# Nanobody substitutions at the surface of a microcompartment protein

The target was the microcompartments protein from Ignavibacterium.

Target sequence: MLKQSLGIIETNSLSSAVEIAHLMVDKFEVSLANVRQLLNGYTTVFIKGELGAVQQAIDFGAGHCNEKNSLVAKSVIAMPHDELFNFIEGEKDE

Starting nanobody, numbered sequentially along the chain: QVQLQESGGGLVQPGSSLRLSCAASGFTSDSDTQHWVRQAPGKGPEWVSIIIGMSGIIYYATSVKGRFSISRDNPSKTLYLQMNSLRPEDSAVYYCAREPAYVNPGYIDPAGIEYRGQGTQVTVSS

Computed backbone of the complex, before any changes:
Amino acid sequence: MLKQSLGIIETNSLSSAVEIAHLMVDKFEVSLANVRQLLNGYTTVFIKGELGAVQQAIDFGAGHCNEKNSLVAKSVIAMPHDELFNFIEGEKDE
Amino acid sequence: QVQLQESGGGLVQPGSSLRLSCAASGFTSDSDTQHWVRQAPGKGPEWVSIIIGMSGIIYYATSVKGRFSISRDNPSKTLYLQMNSLRPEDSAVYYCAREPAYVNPGYIDPAGIEYRGQGTQVTVSS
């Protein structure tokens, strides 16, 4: 029914990831899909929402992380497959 | 400009293995999100697997989980799909695709994938 887009920010800092997750959800019409912390110290934040809101939120969050030299990567998937959302929202850290 | 070329397909018997490759040329980043999709005759495109960003977070479609393995070699800019225990329903043209590294307000194809190669045919029949 609702078509949601997926936004992704990878950081090298858990504190940066937690900070931008809160800021993006607070400032934009997006919701947090997951946060995954990996063994190599990277933390990945997943957000969902309408494409325009996700794009704005990712641009904001990536810029914020970049100013702190914590940005590793960013990505927006405009029309993700439904199974992908299910796996992302159900996945836990190892 | 990025160009993608899939290879490694063929005609095999059920239970066989194949390894697909996707060679990339042009300017690409190790942090790009990459995935495999497939399309059987008369069906819409089906997502197979994704590897996300520099961290390499991996997900698989339920239909292939446990049988297929996605990987990449960042120095050679090559994406792989190892397909084990192949079944007739795996028969399709397989495409590699690259998600844009930036939000792109321009063209996005109907599958939401900015770029893909010509595909490689996999046929599994006894």

All structures and binding outcomes described here were computed by a model, and none was measured in the lab.

1. M54->A + I57->F changed two residues in the nanobody's CDR2. M54 had rested against the target's Y42 and V72, with a backbone hydrogen bond to E10, while I57 lay across target strand residues R36, L38, T44 and F46. The predicted effect was neutral, and the starting design remained the parent, the best design so far and the base for further substitutions. A54 kept only the backbone bond, F57 covered the same patch as isoleucine, and binder S55 gained a hydrogen bond to target T44. Gains and losses may have cancelled, but the pair could not separate them.

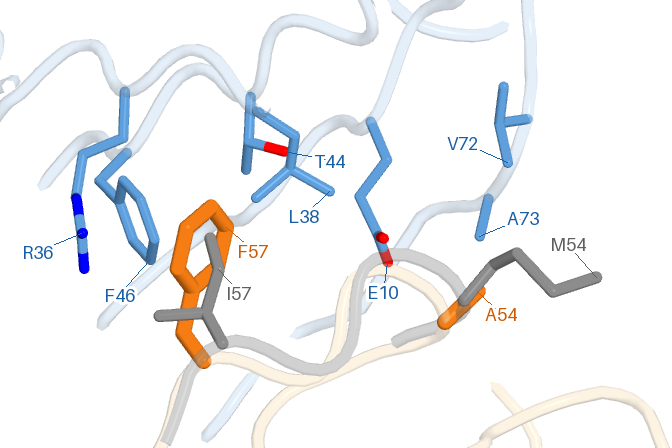
M54->A + I57->F, with old side chains in gray, new ones in orange and target residues, including E10, R36, F46 and V72, in blue. The close-ups each come from a single predicted structure, whose polar contacts are dashed; a bond that most other predictions lack is treated as absent in the text.

2. Y59->H replaced a CDR2 tyrosine that hydrogen-bonded to the target's R36 and leaned on L84, F87, I88 and E91, in and just beyond a helix. This variant scored below the parent. The model could not place it with confidence, so its contacts were unknown. The smaller, more polar histidine was probably a poorer cover for this largely hydrophobic patch.

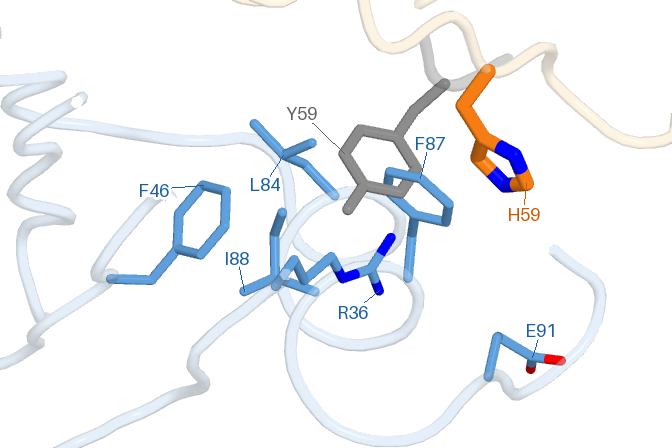
Y59->H beside target R36, L84, F87, I88 and E91.

3. Y107->P altered a CDR3 residue that had no consistent contact with the target. The predicted effect was strongly positive, and the variant became the parent. Proline itself only grazed the target's D59 and K74, but the nanobody shifted its pose. Binder Y102 formed a backbone-to-backbone hydrogen bond with target K74, and binder N104 also gained a backbone bond to that lysine. Binder S55 traded a hydrogen bond to target E10 for a backbone bond to N40. Proline restricts backbone rotation, so it likely favored a loop shape that brought its neighbors against the target strand.

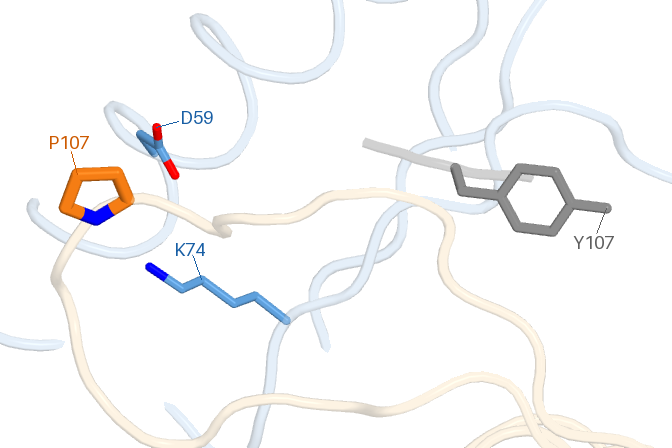
Y107->P near target D59 and K74, with the old binder laid onto the new pose.

4. Y59->F removed the hydroxyl from a tyrosine that, in this parent, sat against the target's L84, F87 and I88. The variant scored far below the parent. F59 retained only F87, and binder A111 lost touch with target V76. The hydroxyl may have helped seat the ring, although its bond to target R36 was absent from this parent's model, so the contacts did not fully explain the drop.

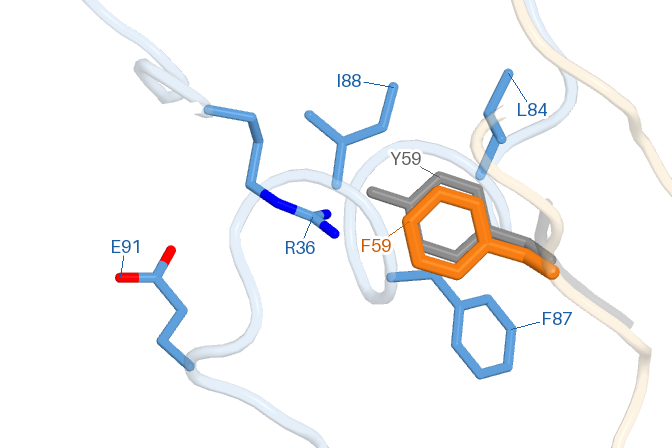
Y59->F with target R36, L84, F87 and I88.

5. E99->D shortened a CDR3 side chain that lay against target strand residue I77. The substitution was expected to reduce affinity. D99 made no lasting contact, and binder A111 came away from target Q55 and V76, though binder S55 regained its bond to target E10. Since the charge was unchanged, the likely issue was reach: glutamate's extra methylene can meet a hydrophobic neighbor that aspartate misses.

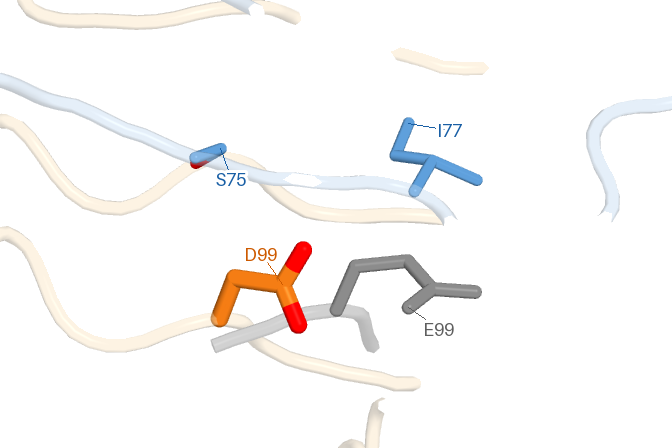
E99->D next to target S75 and I77.

6. I57->Q + P100->T paired substitutions in CDR2 and CDR3. I57 had covered the target's R36, L38, T44 and F46, while P100 only brushed S75. Together they had a negative predicted effect. Q57 hydrogen-bonded to target R36 and T44 and kept L38, but left F46, and T100 found no stable partner. Binder N104 and G106 lost their backbone bonds to target K74, and binder P105 left target N66. The new polar bonds may not have repaid the lost packing, or removing proline may have loosened CDR3.

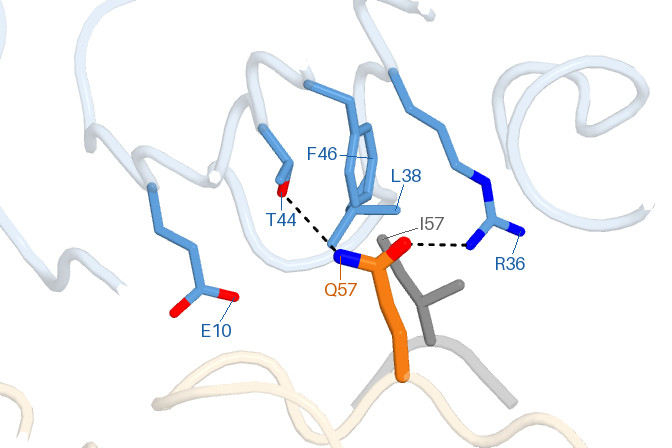
I57->Q among target R36, L38, T44 and F46.

7. I52->W + P107->N replaced a CDR2 isoleucine that touched target F46 and the CDR3 proline that skimmed target D59 and K74. The pair was expected to reduce affinity sharply. No reliable pose emerged. Tryptophan could have been too bulky for the space against the target's strands, and asparagine could have relaxed the loop, but neither was tested alone.

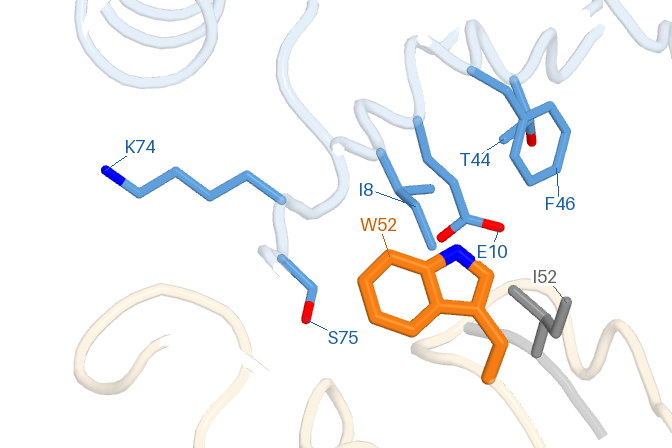
I52->W near target I8, E10, T44 and F46.

8. G106->A added a methyl group to a CDR3 glycine that made a backbone hydrogen bond to target K74. The predicted effect was strongly negative. The pose moved, with A106 now pairing its backbone with that of target A78. Binder Y102 and N104 lost their bonds to K74, and binder I108 took over from E99 against target I77. Glycine allows backbone angles that are costly for alanine, and the parent's loop probably depended on that freedom.

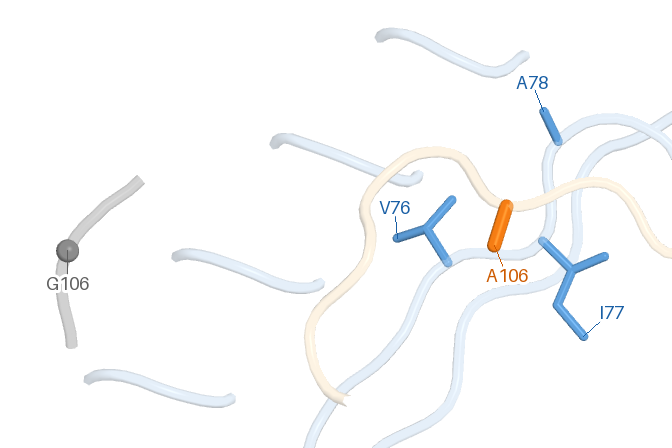
G106->A by target V76, I77 and A78, with the old binder superimposed on the new pose.

9. S55->M exchanged a CDR2 serine that touched the target's L38 and Y42 and made backbone hydrogen bonds to E10 and N40. It scored above the parent and was carried forward alongside P107. M55 still met L38 and Y42, although the backbone bonds were not seen in this model and binder A111 lost target V76. A flexible, nonpolar side chain plausibly suited the leucine and the aromatic ring better than a small hydroxyl did.

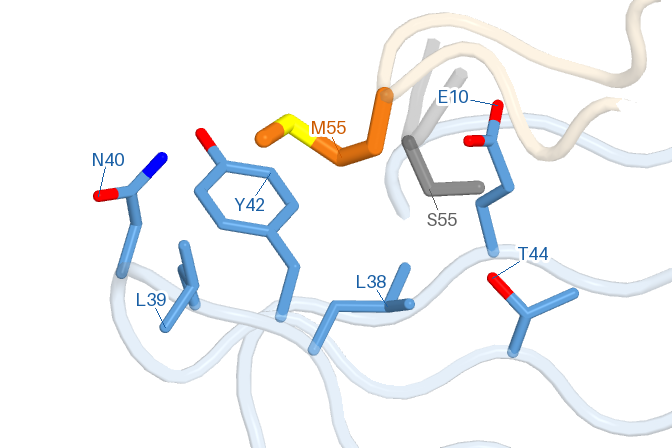
S55->M with target E10, L38, N40 and Y42.

10. I57->F, this time alone, replaced an isoleucine resting on the target's R36, L38 and F46. The model predicted a large loss of affinity. F57 kept those partners and added T44, but elsewhere binder W47 lost target F87, binder E99 lost target I77, and binder I108 lost its backbone bond to target D59. The ring may have fitted locally while nudging the rest of the nanobody away. Its neutral showing in variant 1 came with smaller residues at binder positions 54 and 55 and a different CDR3, which perhaps left more room to adjust.

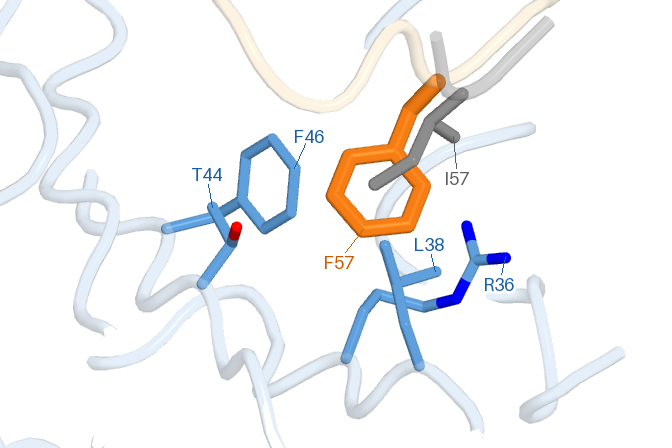
I57->F against target R36, L38, T44 and F46.

11. Y59->I + E99->I placed isoleucine in both CDR2 and CDR3. Y59 had bonded to the target's R36 and covered L84, F87 and I88, while E99 touched I77. The variant ranked below the parent. I99 preserved the I77 contact, but I59 reached only F87. Binder I108 gained a backbone bond to target Q55 and left V76. Poorer coverage of the helix was a likely cause, in line with the earlier substitutions at position 59, though the share due to I99 was unknown.

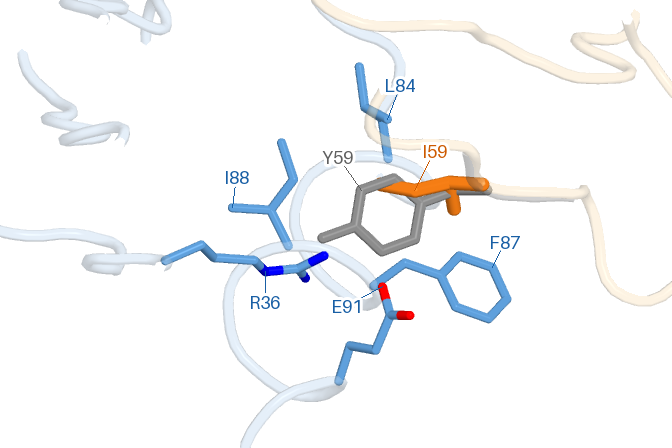
Y59->I beside target R36, L84, F87 and I88.

12. I108->S + A111->G trimmed two CDR3 side chains. I108 had lain along the target's K74, S75 and V76, with a backbone bond to D59, and A111 had touched target helix residue Q55. The pair was expected to enhance affinity, and both substitutions passed into the parent. S108 had no persistent contact, but G111 made a backbone hydrogen bond to Q55, and binder G112 paired backbone to backbone with target V76. Binder P105 also reached target A62, and binder I57 regained target T44. Less bulk and more flexibility probably let the main chain settle closer, although neither substitution could be credited alone.

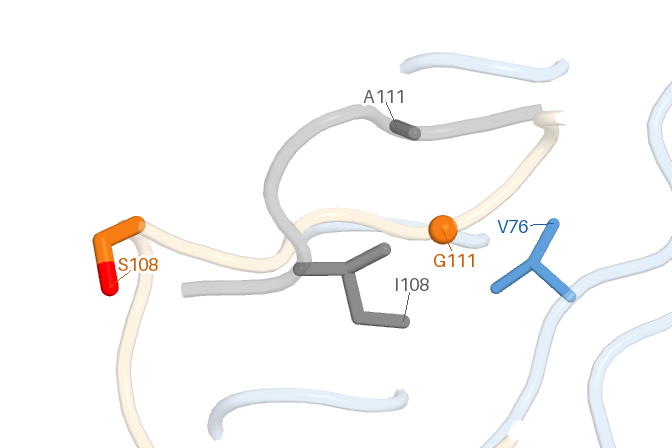
I108->S + A111->G near target V76, with the old binder overlaid on the new pose.

13. I50->M changed a CDR2 residue in contact with target helix residue L84. It scored far below the parent. M50 kept L84 and also reached target I77, so the contacts did not explain the result. One possibility was that the compact, branched isoleucine supported the surrounding binder residues better.

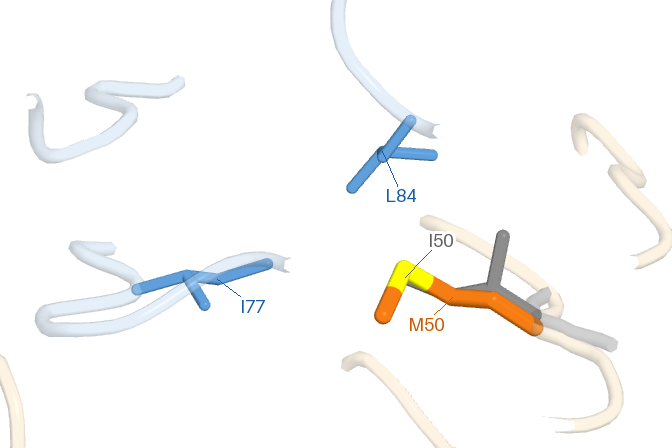
I50->M with target I77 and L84.

14. P105->I replaced a CDR3 proline nestled against the target helix at A62, G63 and N66. The predicted effect was large and negative. I105 made only glancing contact with target D59 and K74. Binder G106 lost its backbone bond to K74, and binder M54 lost target Y42. Proline likely both fitted the shallow surface left by alanine and glycine and held the loop's turn.

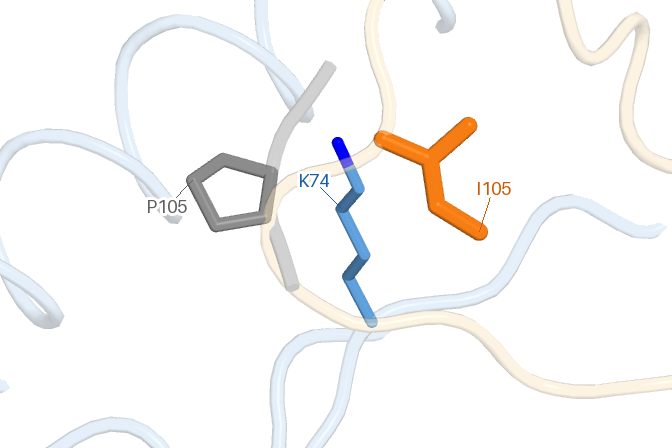
P105->I near target K74, with the old binder laid onto the new pose.

15. G112->R put a long, charged side chain on the CDR3 residue whose backbone paired with that of target V76. This was expected to reduce affinity. R112 lost that bond and found no steady replacement. Binder P110 now touched V76, while binder P105 left target A62 and gained a backbone bond to K74. A close approach to this strand seemed easiest with no side chain at all.

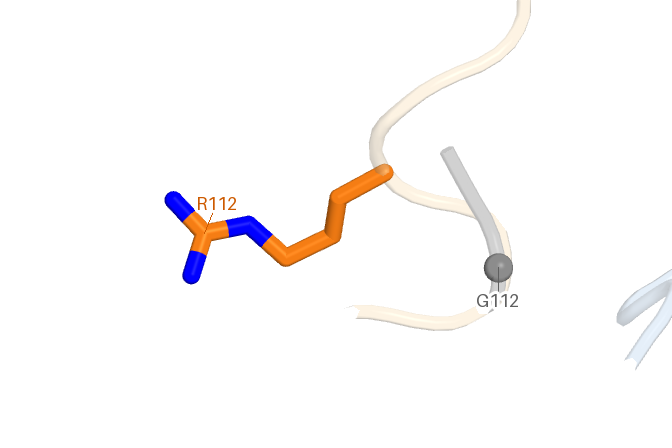
G112->R, with the old binder superimposed on the new pose and no target residue close enough to draw.

16. G53->R enlarged a CDR2 glycine that lightly touched target E10. The variant fell far below the parent. Its placement was too uncertain to read contacts from. Although arginine could in principle pair with the glutamate, there was probably too little room for it, or the loop needed glycine to turn.

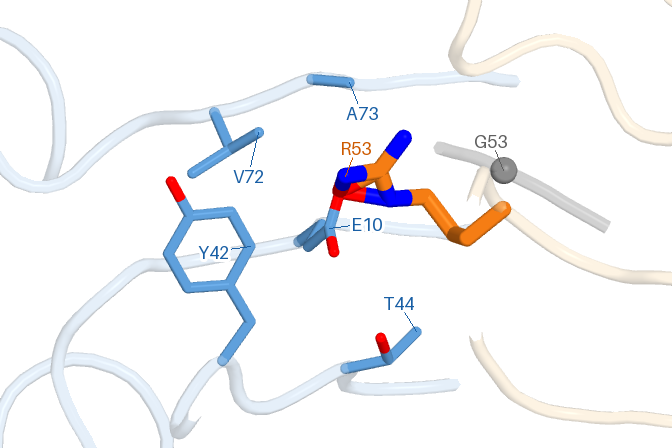
G53->R among target E10, Y42, T44 and V72.

17. Y59->H + Y102->M replaced two tyrosines. Y59 in CDR2 had bonded to the target's R36 and covered L84, F87, I88 and E91, while Y102 in CDR3 held target K74 through packing and a backbone pairing. The predicted effect was strongly negative. M102 kept both interactions with K74, and binder D109 gained a backbone bond to target Q55, but H59 retained only F87. Histidine was the likelier culprit, having scored poorly alone in variant 2, though methionine may have added to the loss.

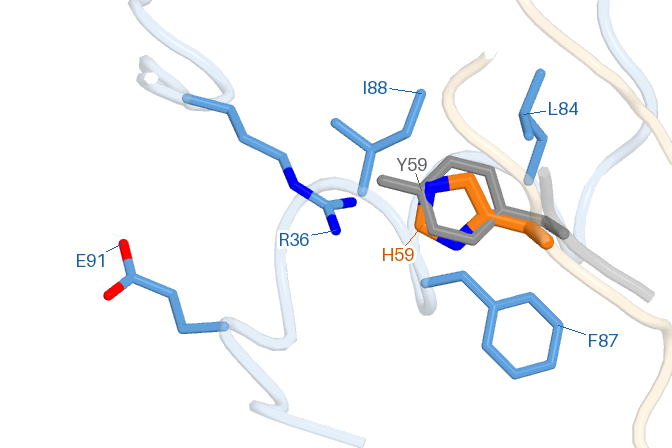
Y59->H alongside target R36, L84, F87, I88 and E91.

The best design overall was variant 12, which carried S55->M + Y107->P + I108->S + A111->G. It scored far above the starting nanobody, and its interface was predicted with confidence.

Final sequence: QVQLQESGGGLVQPGSSLRLSCAASGFTSDSDTQHWVRQAPGKGPEWVSIIIGMMGIIYYATSVKGRFSISRDNPSKTLYLQMNSLRPEDSAVYYCAREPAYVNPGPSDPGGIEYRGQGTQVTVSS

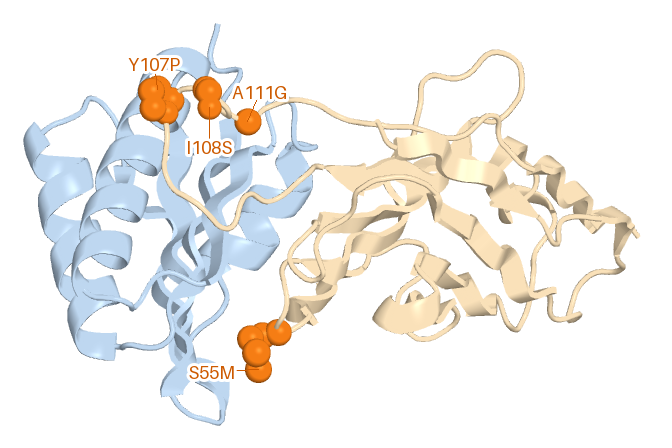
The whole final complex, with the target in pale blue, the binder in pale orange and side chains that differ from the start as orange spheres.

The predictions favored a binder that covered the target's strands and the L84 helix with closely fitted, mostly hydrophobic side chains. Binder W47, I50 and Y59 carried the helix contact, with Y59 also bonding to target R36, and every variant that replaced this tyrosine scored lower. On the strands, binder I52 and I57 met target F46, while binder M54 and M55 covered target Y42 and made backbone bonds to E10.

In CDR3, the predictions favored a loop shaped to offer its backbone to the target's Q55, D59, K74 and V76. That meant proline at binder positions 105 and 107, glycine at 106 and 112, and small residues at 108 and 111 taken together, along with enough length at 99 to reach target I77. The changes to avoid were adding side chains to binder G53, G106 or G112, exchanging the isoleucines at 50 and 57 for longer or bulkier residues, and giving up P105 or Y59.